How does a binder grip a surface where charged side chains lie among aromatic rings and exposed backbone? Every polar group it buries gives up water and needs a partner in return, while nonpolar groups need a close fit. This is the problem posed by our site, a patch of strand, loop and helix on a MarR family protein from Lactobacillales.

The target sequence is: MSNLTQEWLNRTREQKKNLELLETRLIEESNITLNEYYVLYFLNISEEKEMRLNDLQLEIGLSQSAMSRMISRMENKNCSLIERHCCMTDRRGIYIGITKSGFLKLKSSQKIVDSIVRKFLN

The starting binder is a 126-residue nanobody: QVQLQESGGGLVQPGSSLRLSCAASGFTFSHRYMHWVRQAPGKGPEWVSIINSKGDETNYATSVKGRFSISRDNPSKTLYLQMNSLRPEDSAVYYCARAQFFSSKLSEDLDDLDYRGQGTQVTVSS

The two are predicted to dock like this:
């Protein structure tokens, strides 16, 4: 008899192991977390290289507090990876845009991600 | 669709002033860093100036520093270049251009420009 709980556990353990490997390599070689990589990815593929913070949060799937801390870390650099803009007419209209430094970080990090993820998706 | 349209050029004498305008549409102007670039006949493009999204930080090429002033009016989506003490070597087609990425540094980067207008001719001659 198949055991759906055991099959689910096997899949989720493998996925967790793969995510941990990927994030360890990203931190070591690019000094960004996997979620920071996702932020740069989504901003870069957007038409105008910017997104509303709330829309970006939905794509990433973090809590509001975790998202806020991550965004602040990415801004607070000698070479900021992103830039925040506030709408004068809508105080909830915070936008996040990718900088040139962020784009260069994305491209170098993407090589690391691609080399590792290729193994997972085969 | 991103559009940038320059105006205000003309034929003037050395020492004169001109004010160039650039009307922007099709994007959120107030979020973008903007540049002025010029190109004289038979020469490559030359960076002139940059302004941040708020309009409170600027930078200039050494050849124009102290004579030119970049500004913007975000409500009207208009970029300006005030050119004073014009010299014959300032003769060129002037383009406004949009930075491709959001930047925290104000520096020359002709490769970071994704759109420019058709340009406006400035000719300084006696």
């Amino acid at each position: 008899m198949s055991n759906l709980t055991q099959e689910w556990l096997n899949r989720t353990r493998e996925q967790k192991k793969n995510l941990e490997l990927l994030e360890t390599r990203l931190i070591e070689e690019s000094n960004i977390t996997l979620n920071e990589y996702y932020v740069l990815y989504f901003l870069n593929i957007s038409e105008e290289k910017e997104m509303r913070l709330n829309d970006l949060q939905l794509e990433i799937g973090l809590s509001q507090s975790a998202m806020s801390r991550m965004i602040s870390r990415m801004e607070n650099k000698n070479c900021s990876l992103i830039e925040r803009h506030c709408c004068m007419t809508d105080r909830r209209g915070i936008y996040i845009g990718i900088t040139k430094s962020g784009f260069l970080k994305l491209k170098s990090s993407q090589k690391i991600v691609d080399s590792i993820v290729r193994k997972f998706l085969n | 669709q991103v559009q940038l349209q320059e105006s205000g050029g003309g034929l003037v004498q050395p020492g004169s002033s001109l004010r160039l305008s650039c009307a922007a549409s099709g994007f959120t102007f107030s979020h973008r860093y903007m540049h002025w670039v010029r190109q004289a006949p038979g020469k490559g493009p030359e960076w002139v100036s940059i302004i941040n999204s708020k309009g409170d930080e600027t930078n200039y090429a050494t050849s124009v520093k102290g004579r030119f002033s970049i500004s913007r009016d975000n409500p009207s989506k208009t970029l300006y270049l005030q050119m004073n003490s014009l010299r014959p070597e300032d003769s060129a087609v002037y383009y406004c251009a949009r930075a491709q990425f959001f930047s925290s540094k104000l520096s020359e980067d002709l490769d970071d420009l994704d759109y420019r207008g058709q340009g406006t001719q400035v000719t300084v001659s006696s």

All structures and outcomes here come from computational prediction, and none is measured. Numbering runs sequentially along each chain and follows no antibody scheme. Each mutant is made from, and compared with, the best design so far, which we call the incumbent.

The predicted change in binding for Phe102→Tyr is essentially none, so the starting design stays. Phe102, in the binder's CDR3 loop, rests against the target's Lys49, Glu50, His85, Gly97 and Ile98. Tyrosine adds a hydrogen bond to Glu50, but its packing shifts away from Lys49 and His85 toward the target's Glu83 and Thr99. The gains and losses may simply cancel.

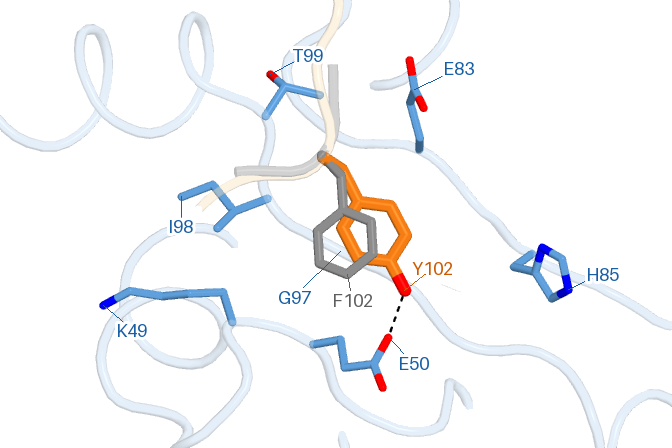
Phe102→Tyr is shown with the old side chain in gray, the new one in orange, and target residues including Glu50, Glu83 and His85 in blue. In every panel, a dashed line is a polar contact in that particular model; the description keeps to bonds found in a majority of the models.

What Tyr33→Arg does to predicted binding, relative to the incumbent, is reduce it greatly. Tyr33, in CDR1, lies against the target's Glu83. Arginine might seem a natural partner for that carboxylate, yet the mutant cannot be placed reliably on the target. The ring's packing may matter more here than an opposite charge.

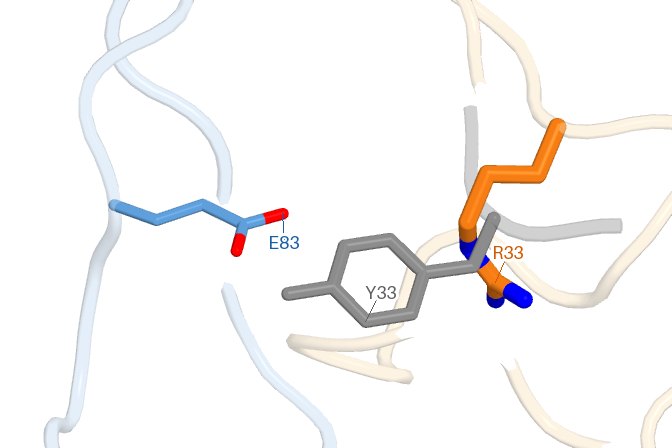
Tyr33→Arg is shown with the target's Glu83.

Let's talk about Phe102→Leu. It is predicted to hurt binding. Leucine still touches the target's His85 and Gly97 and keeps a backbone hydrogen bond with Ile98, but loses the packing against Lys49 and Glu50 and a backbone bond with Thr99. A branched aliphatic side chain seems to fill this space less well than a flat ring.

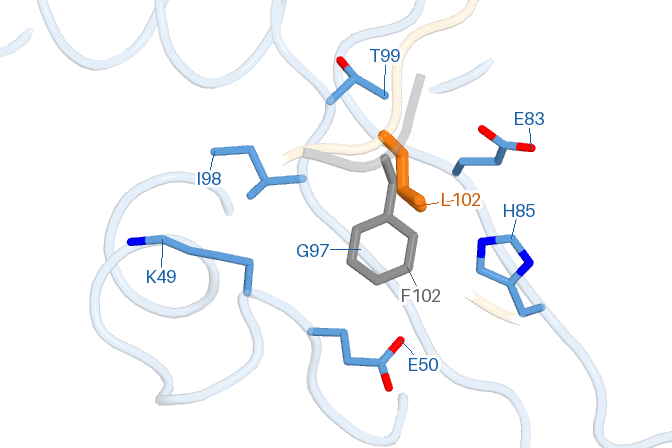
Phe102→Leu is shown with target residues including Lys49, Glu50, His85 and Gly97.

The Phe102→His mutant's affinity is estimated to be far higher than the incumbent's, and it becomes the new incumbent. Histidine preserves the packing against the target's Lys49, Glu50 and Gly97 while adding hydrogen bonds to His85 and the backbone of Glu48. The binder's His31 also gains a backbone hydrogen bond to the target's His85. Imidazole is flat and can both donate and accept hydrogen bonds, so it probably satisfies polar groups that a phenyl ring can only cover.

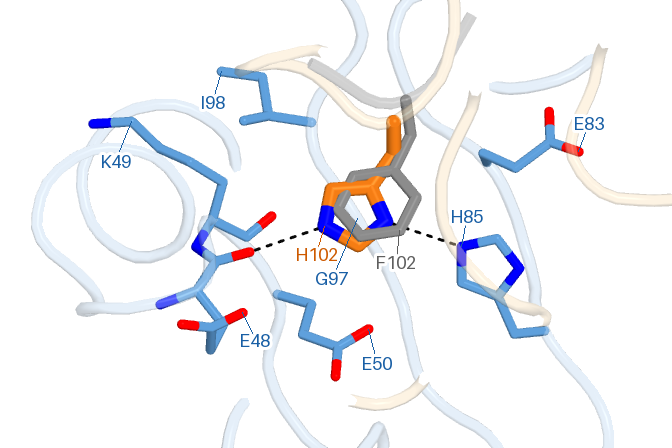
Phe102→His is shown with target residues including Glu48, Lys49, Glu50 and His85.

For Phe27→Met/Phe101→Val, the computed change in binding is a decrease. Position 27, in CDR1, only grazes the target's Glu48 with either side chain. In CDR3, Phe101 lies across the target's Ile98, Thr99, Lys100 and Phe103, whereas valine picks up Lys49 but no longer reaches Phe103. Losing that aromatic contact is a plausible cause, although the pair does not isolate it.

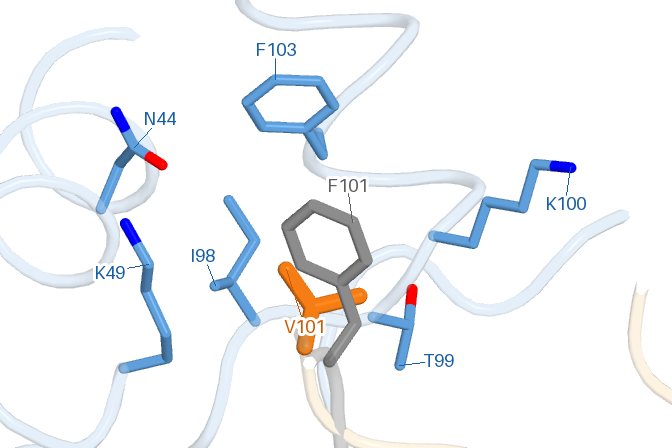
Phe101→Val is shown with target residues including Lys49, Lys100 and Phe103.

What Ser103→Asp/Ser104→Arg does to modelled binding is reduce it. Of these CDR3 serines, the first only brushes the target and the second has no lasting contact. Asp103 now meets the target's Thr99 and hydrogen-bonds to the Lys100 backbone, and Arg104 forms a salt bridge with the target's Glu83. However, the binder's His31 loses its backbone bond to His85. The new contacts may not repay that loss and the cost of stripping water from charged groups.

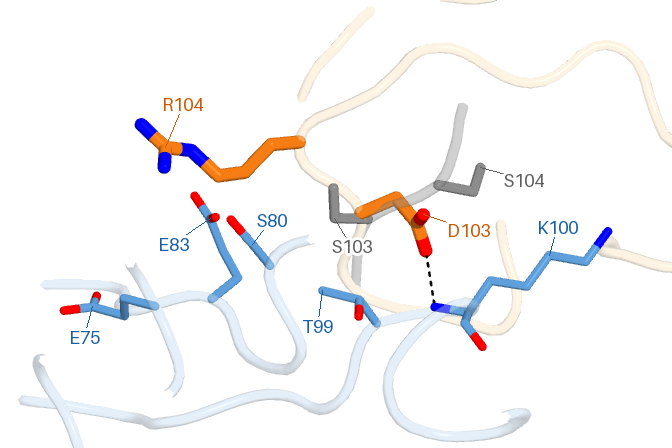
Ser103→Asp/Ser104→Arg is shown with target residues including Glu83, Thr99 and Lys100.

Let's turn to Ser104→Lys. It is expected to weaken binding. Neither serine nor lysine holds a steady contact with the target, so the contacts leave this result unexplained.

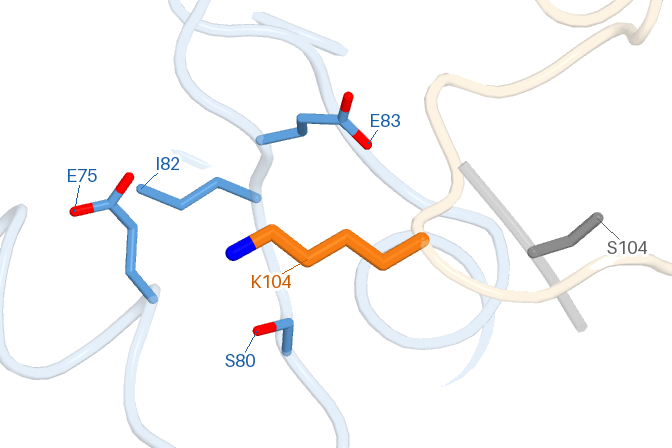
Ser104→Lys is shown with the target's Glu75, Ser80, Ile82 and Glu83, with the old binder laid onto the new pose.

The Arg32→Asp mutant's affinity is estimated to be far below the incumbent's. Arg32, in CDR1, holds the target's Glu48 through a salt bridge and a hydrogen bond to its backbone. The mutant yields no dependable structure of the complex, but aspartate would presumably remove both interactions and bring a negative charge toward the glutamate.

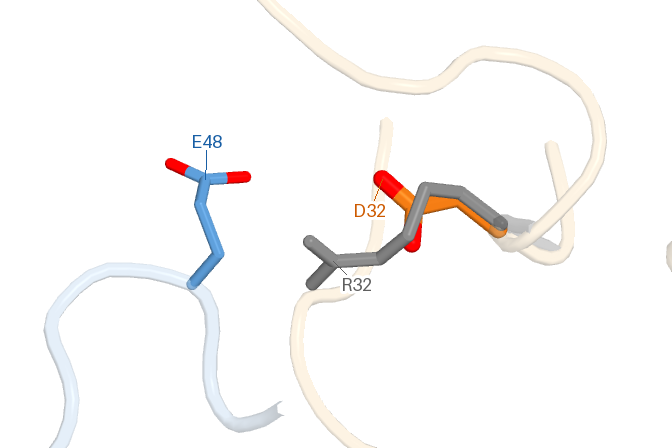
Arg32→Asp is shown with the target's Glu48, with the mutant laid onto the earlier design's pose.

The predicted change in binding for His102→Ser is a large decrease. Serine hydrogen-bonds to the backbone of the target's Ile98 and still touches Gly97, but the bonds to Glu48 and His85 disappear, as does the packing against Lys49 and Glu50. A small polar side chain is apparently too short to span this site.

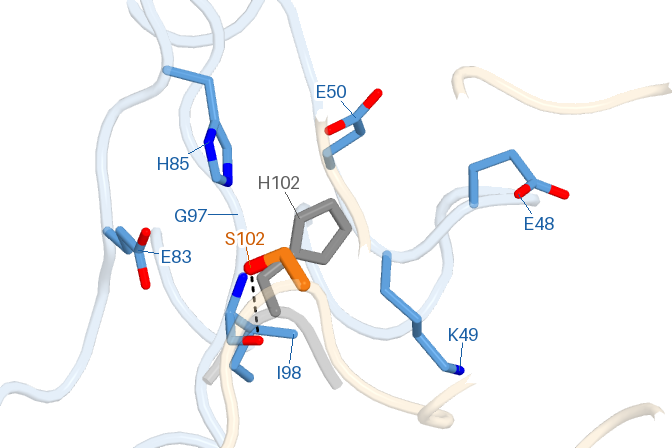
His102→Ser is shown with target residues including Glu48, His85, Gly97 and Ile98.

What His102→Glu does to computed binding is reduce it sharply. Glutamate retains a hydrogen bond to the target's His85, but loses the one to the Glu48 backbone and places its charge near Glu50. A carboxylate can imitate histidine as an acceptor but not as a donor, and repulsion probably adds to the penalty.

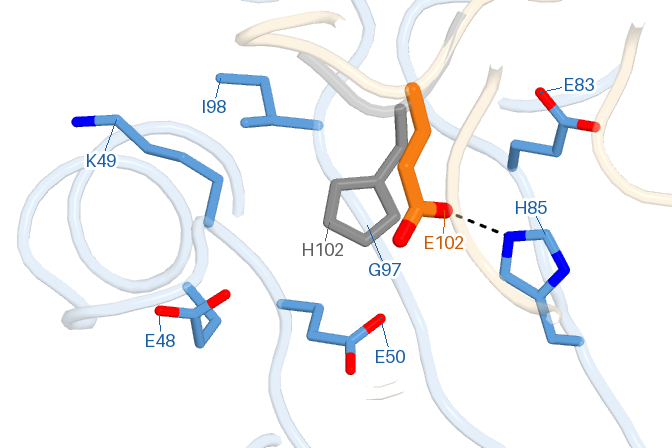
His102→Glu is shown with target residues including Glu48, Glu50 and His85.

Let's talk about His31→Asn/Asp109→Phe. It is predicted to hurt binding badly. In CDR1, asparagine reproduces the hydrogen bonds of His31 to the target's Glu50 and His85, but gives up contact with Tyr95. In CDR3, replacing Asp109 removes a salt bridge to the target's Lys100, and phenylalanine finds no stable partner. Either loss, or both, could be responsible.

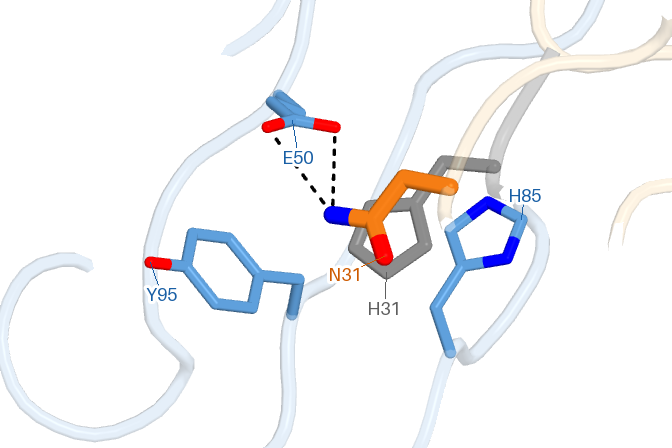
His31→Asn is shown with the target's Glu50, His85 and Tyr95.

The Phe101→Tyr mutant's affinity is estimated to be close to that of the incumbent, which stays. Tyrosine keeps the packing against the target's Thr99, Lys100 and Phe103, though contact with Ile98 lapses, as does the backbone bond from the binder's His31 to His85. The position seems to tolerate a hydroxyl when the ring remains.

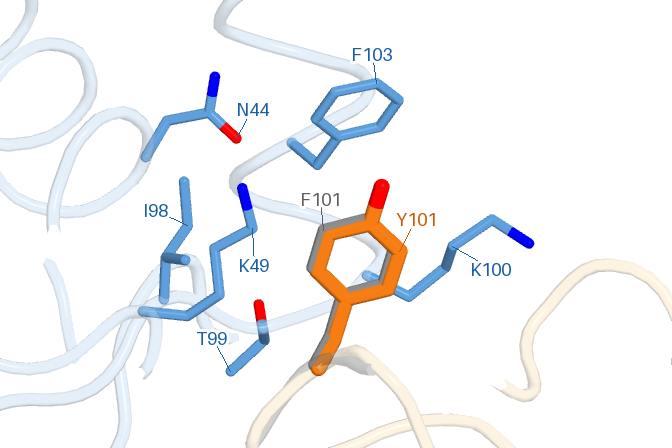
Phe101→Tyr is shown with target residues including Thr99, Lys100 and Phe103.

For Phe101→Val/Asp109→Gly, the modelled change in binding is a large decrease. Valine again falls short of the target's Phe103, and glycine cannot replace the salt bridge to Lys100. Both mutants lacking Asp109 fare very poorly, which suggests that the bridge matters, but each carries another change as well.

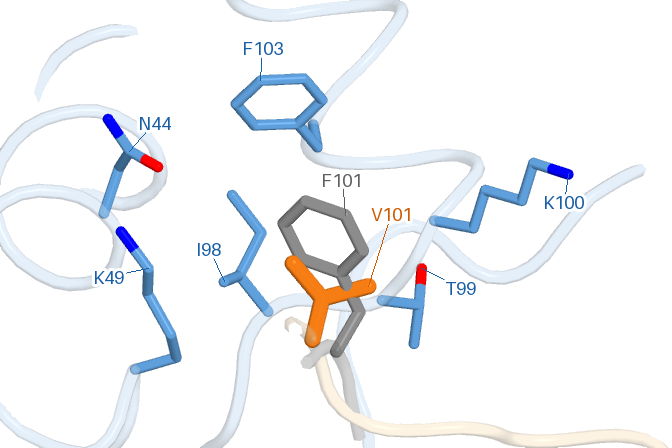
Phe101→Val is shown with target residues including Ile98, Lys100 and Phe103.

What His31→Asn/His102→Asn does to predicted binding is lower it greatly. Asn31 again keeps its hydrogen bonds and loses the target's Tyr95. Asn102 abandons the histidine's partners and bonds to the target's Glu83 and the Lys100 backbone. Elsewhere, the binder's Phe101 gains contact with Lys49 and its Ser104 bonds to the target's Thr99 and Ser101, while its Arg32 lets go of the Glu48 backbone. The amides appear to support a rearranged, less favorable interface, though we cannot divide the effect between them.

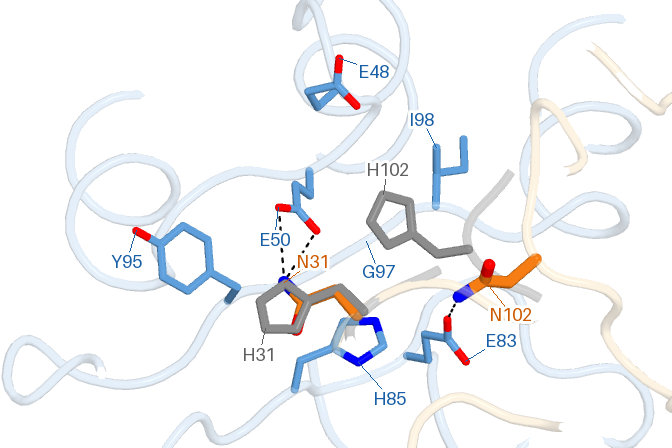
His31→Asn/His102→Asn is shown with target residues including Glu50, Glu83, His85 and Tyr95.

Let's consider Phe101→Thr/His102→Arg. It is expected to hurt binding severely. No trustworthy pose emerges, so we know only what is removed: the ring that meets the target's Phe103 and the imidazole that links its Glu48 and His85. Their separate shares in the outcome are unknown.

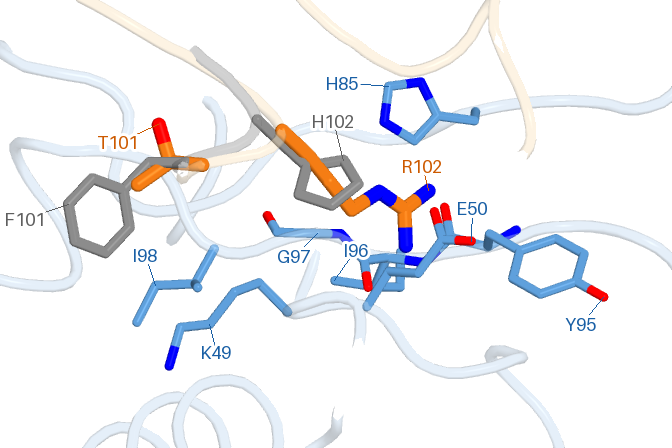
Phe101→Thr/His102→Arg is laid onto the earlier design's pose, with target residues including Glu50, His85 and Ile98.

The Ala99→Glu/His102→Phe mutant's affinity is estimated to be far lower than the incumbent's. Ala99, in CDR3, has no persistent target contact, and the mutant's placement is too uncertain to interpret. Restoring Phe102 undoes the earlier large gain and could account for the drop, which leaves the effect of Glu99 open.

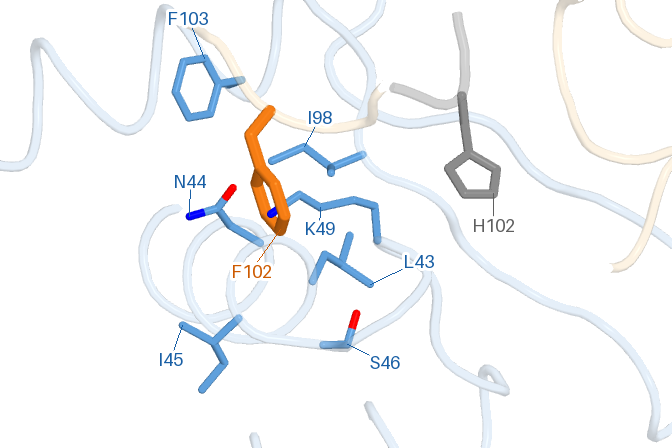
His102→Phe is shown with target residues including Lys49, Ile98 and Phe103, with the mutant laid onto the earlier design's pose.

The predicted change in binding for Thr28→Ile/Asp56→Thr is an increase, and both changes join His102 in a new incumbent. In CDR1, Thr28 only skims the target's Glu50, whereas isoleucine settles against Tyr95. Position 56, in CDR2, makes no steady contact before or after. Nonpolar packing against the tyrosine ring is the visible explanation, but neither change is tested alone.

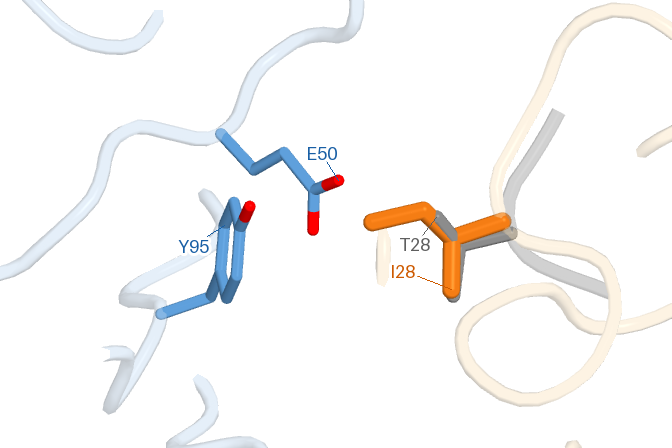
Thr28→Ile is shown with the target's Glu50 and Tyr95.

What His102→Arg does to computed binding, relative to this incumbent, is reduce it greatly. Arginine forms a salt bridge with the target's Glu50, and the binder's Tyr33 gains a hydrogen bond to Glu83. Lost, however, are the histidine's hydrogen bonds to the target's His85 and to the backbone of Glu48 and Lys49. Charge pairing by a long, flexible side chain seems a poor substitute for that compact network.

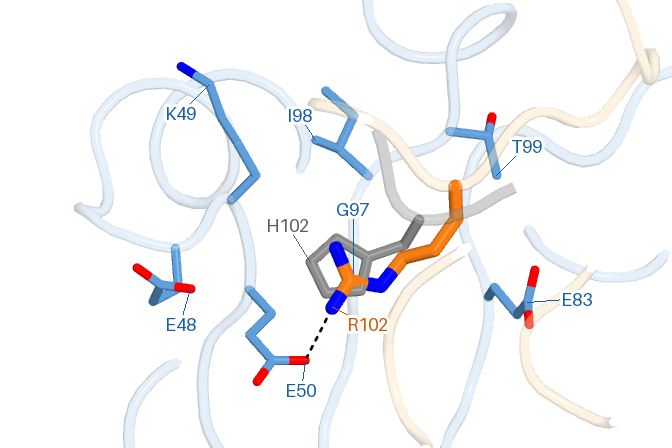
His102→Arg is shown with target residues including Glu48, Lys49, Glu50 and Glu83.

The best design overall carries Thr28→Ile/Asp56→Thr/Phe102→His. It is predicted to bind far better than the starting nanobody, and its interface is modelled with confidence.

Its sequence is: QVQLQESGGGLVQPGSSLRLSCAASGFIFSHRYMHWVRQAPGKGPEWVSIINSKGTETNYATSVKGRFSISRDNPSKTLYLQMNSLRPEDSAVYYCARAQFHSSKLSEDLDDLDYRGQGTQVTVSS

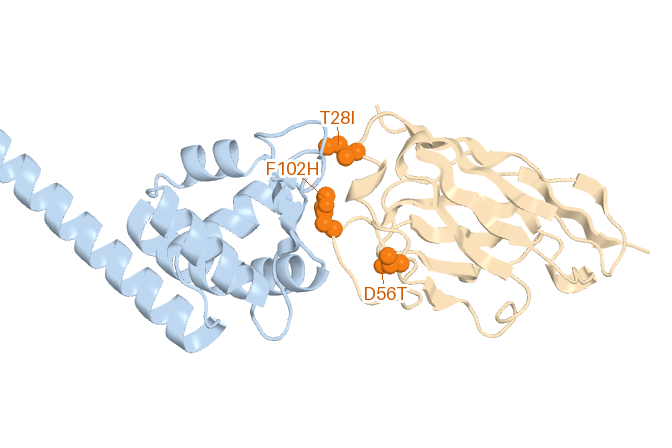
The whole final complex is shown with the target in pale blue, the binder in pale orange, and the side chains that differ from the start as orange spheres.

What does this target want from a binder? Above all, the predictions favor histidine at binder position 102, where a compact ring packs against the target's Lys49, Glu50 and Gly97 while hydrogen-bonding to His85 and the loop backbone. Beside it they favor an aromatic residue at 101, phenylalanine or tyrosine, that reaches the target's Phe103. In CDR1 they favor Arg32, which shares the target's Glu48 with the binder's Arg98, and they prefer tyrosine to arginine at 33. With less certainty, because the evidence comes from paired changes, they favor Asp109 opposite the target's Lys100, and His31 and a nonpolar Ile28 against its Tyr95.

The predictions argue against small, aliphatic or charged replacements for His102, an acid at 32, and the charged replacements tried for the serines at 103 and 104. Even where a new salt bridge forms, predicted binding falls, so on this surface they favor keeping the existing charge pairs and adding well-fitted packing and hydrogen bonds.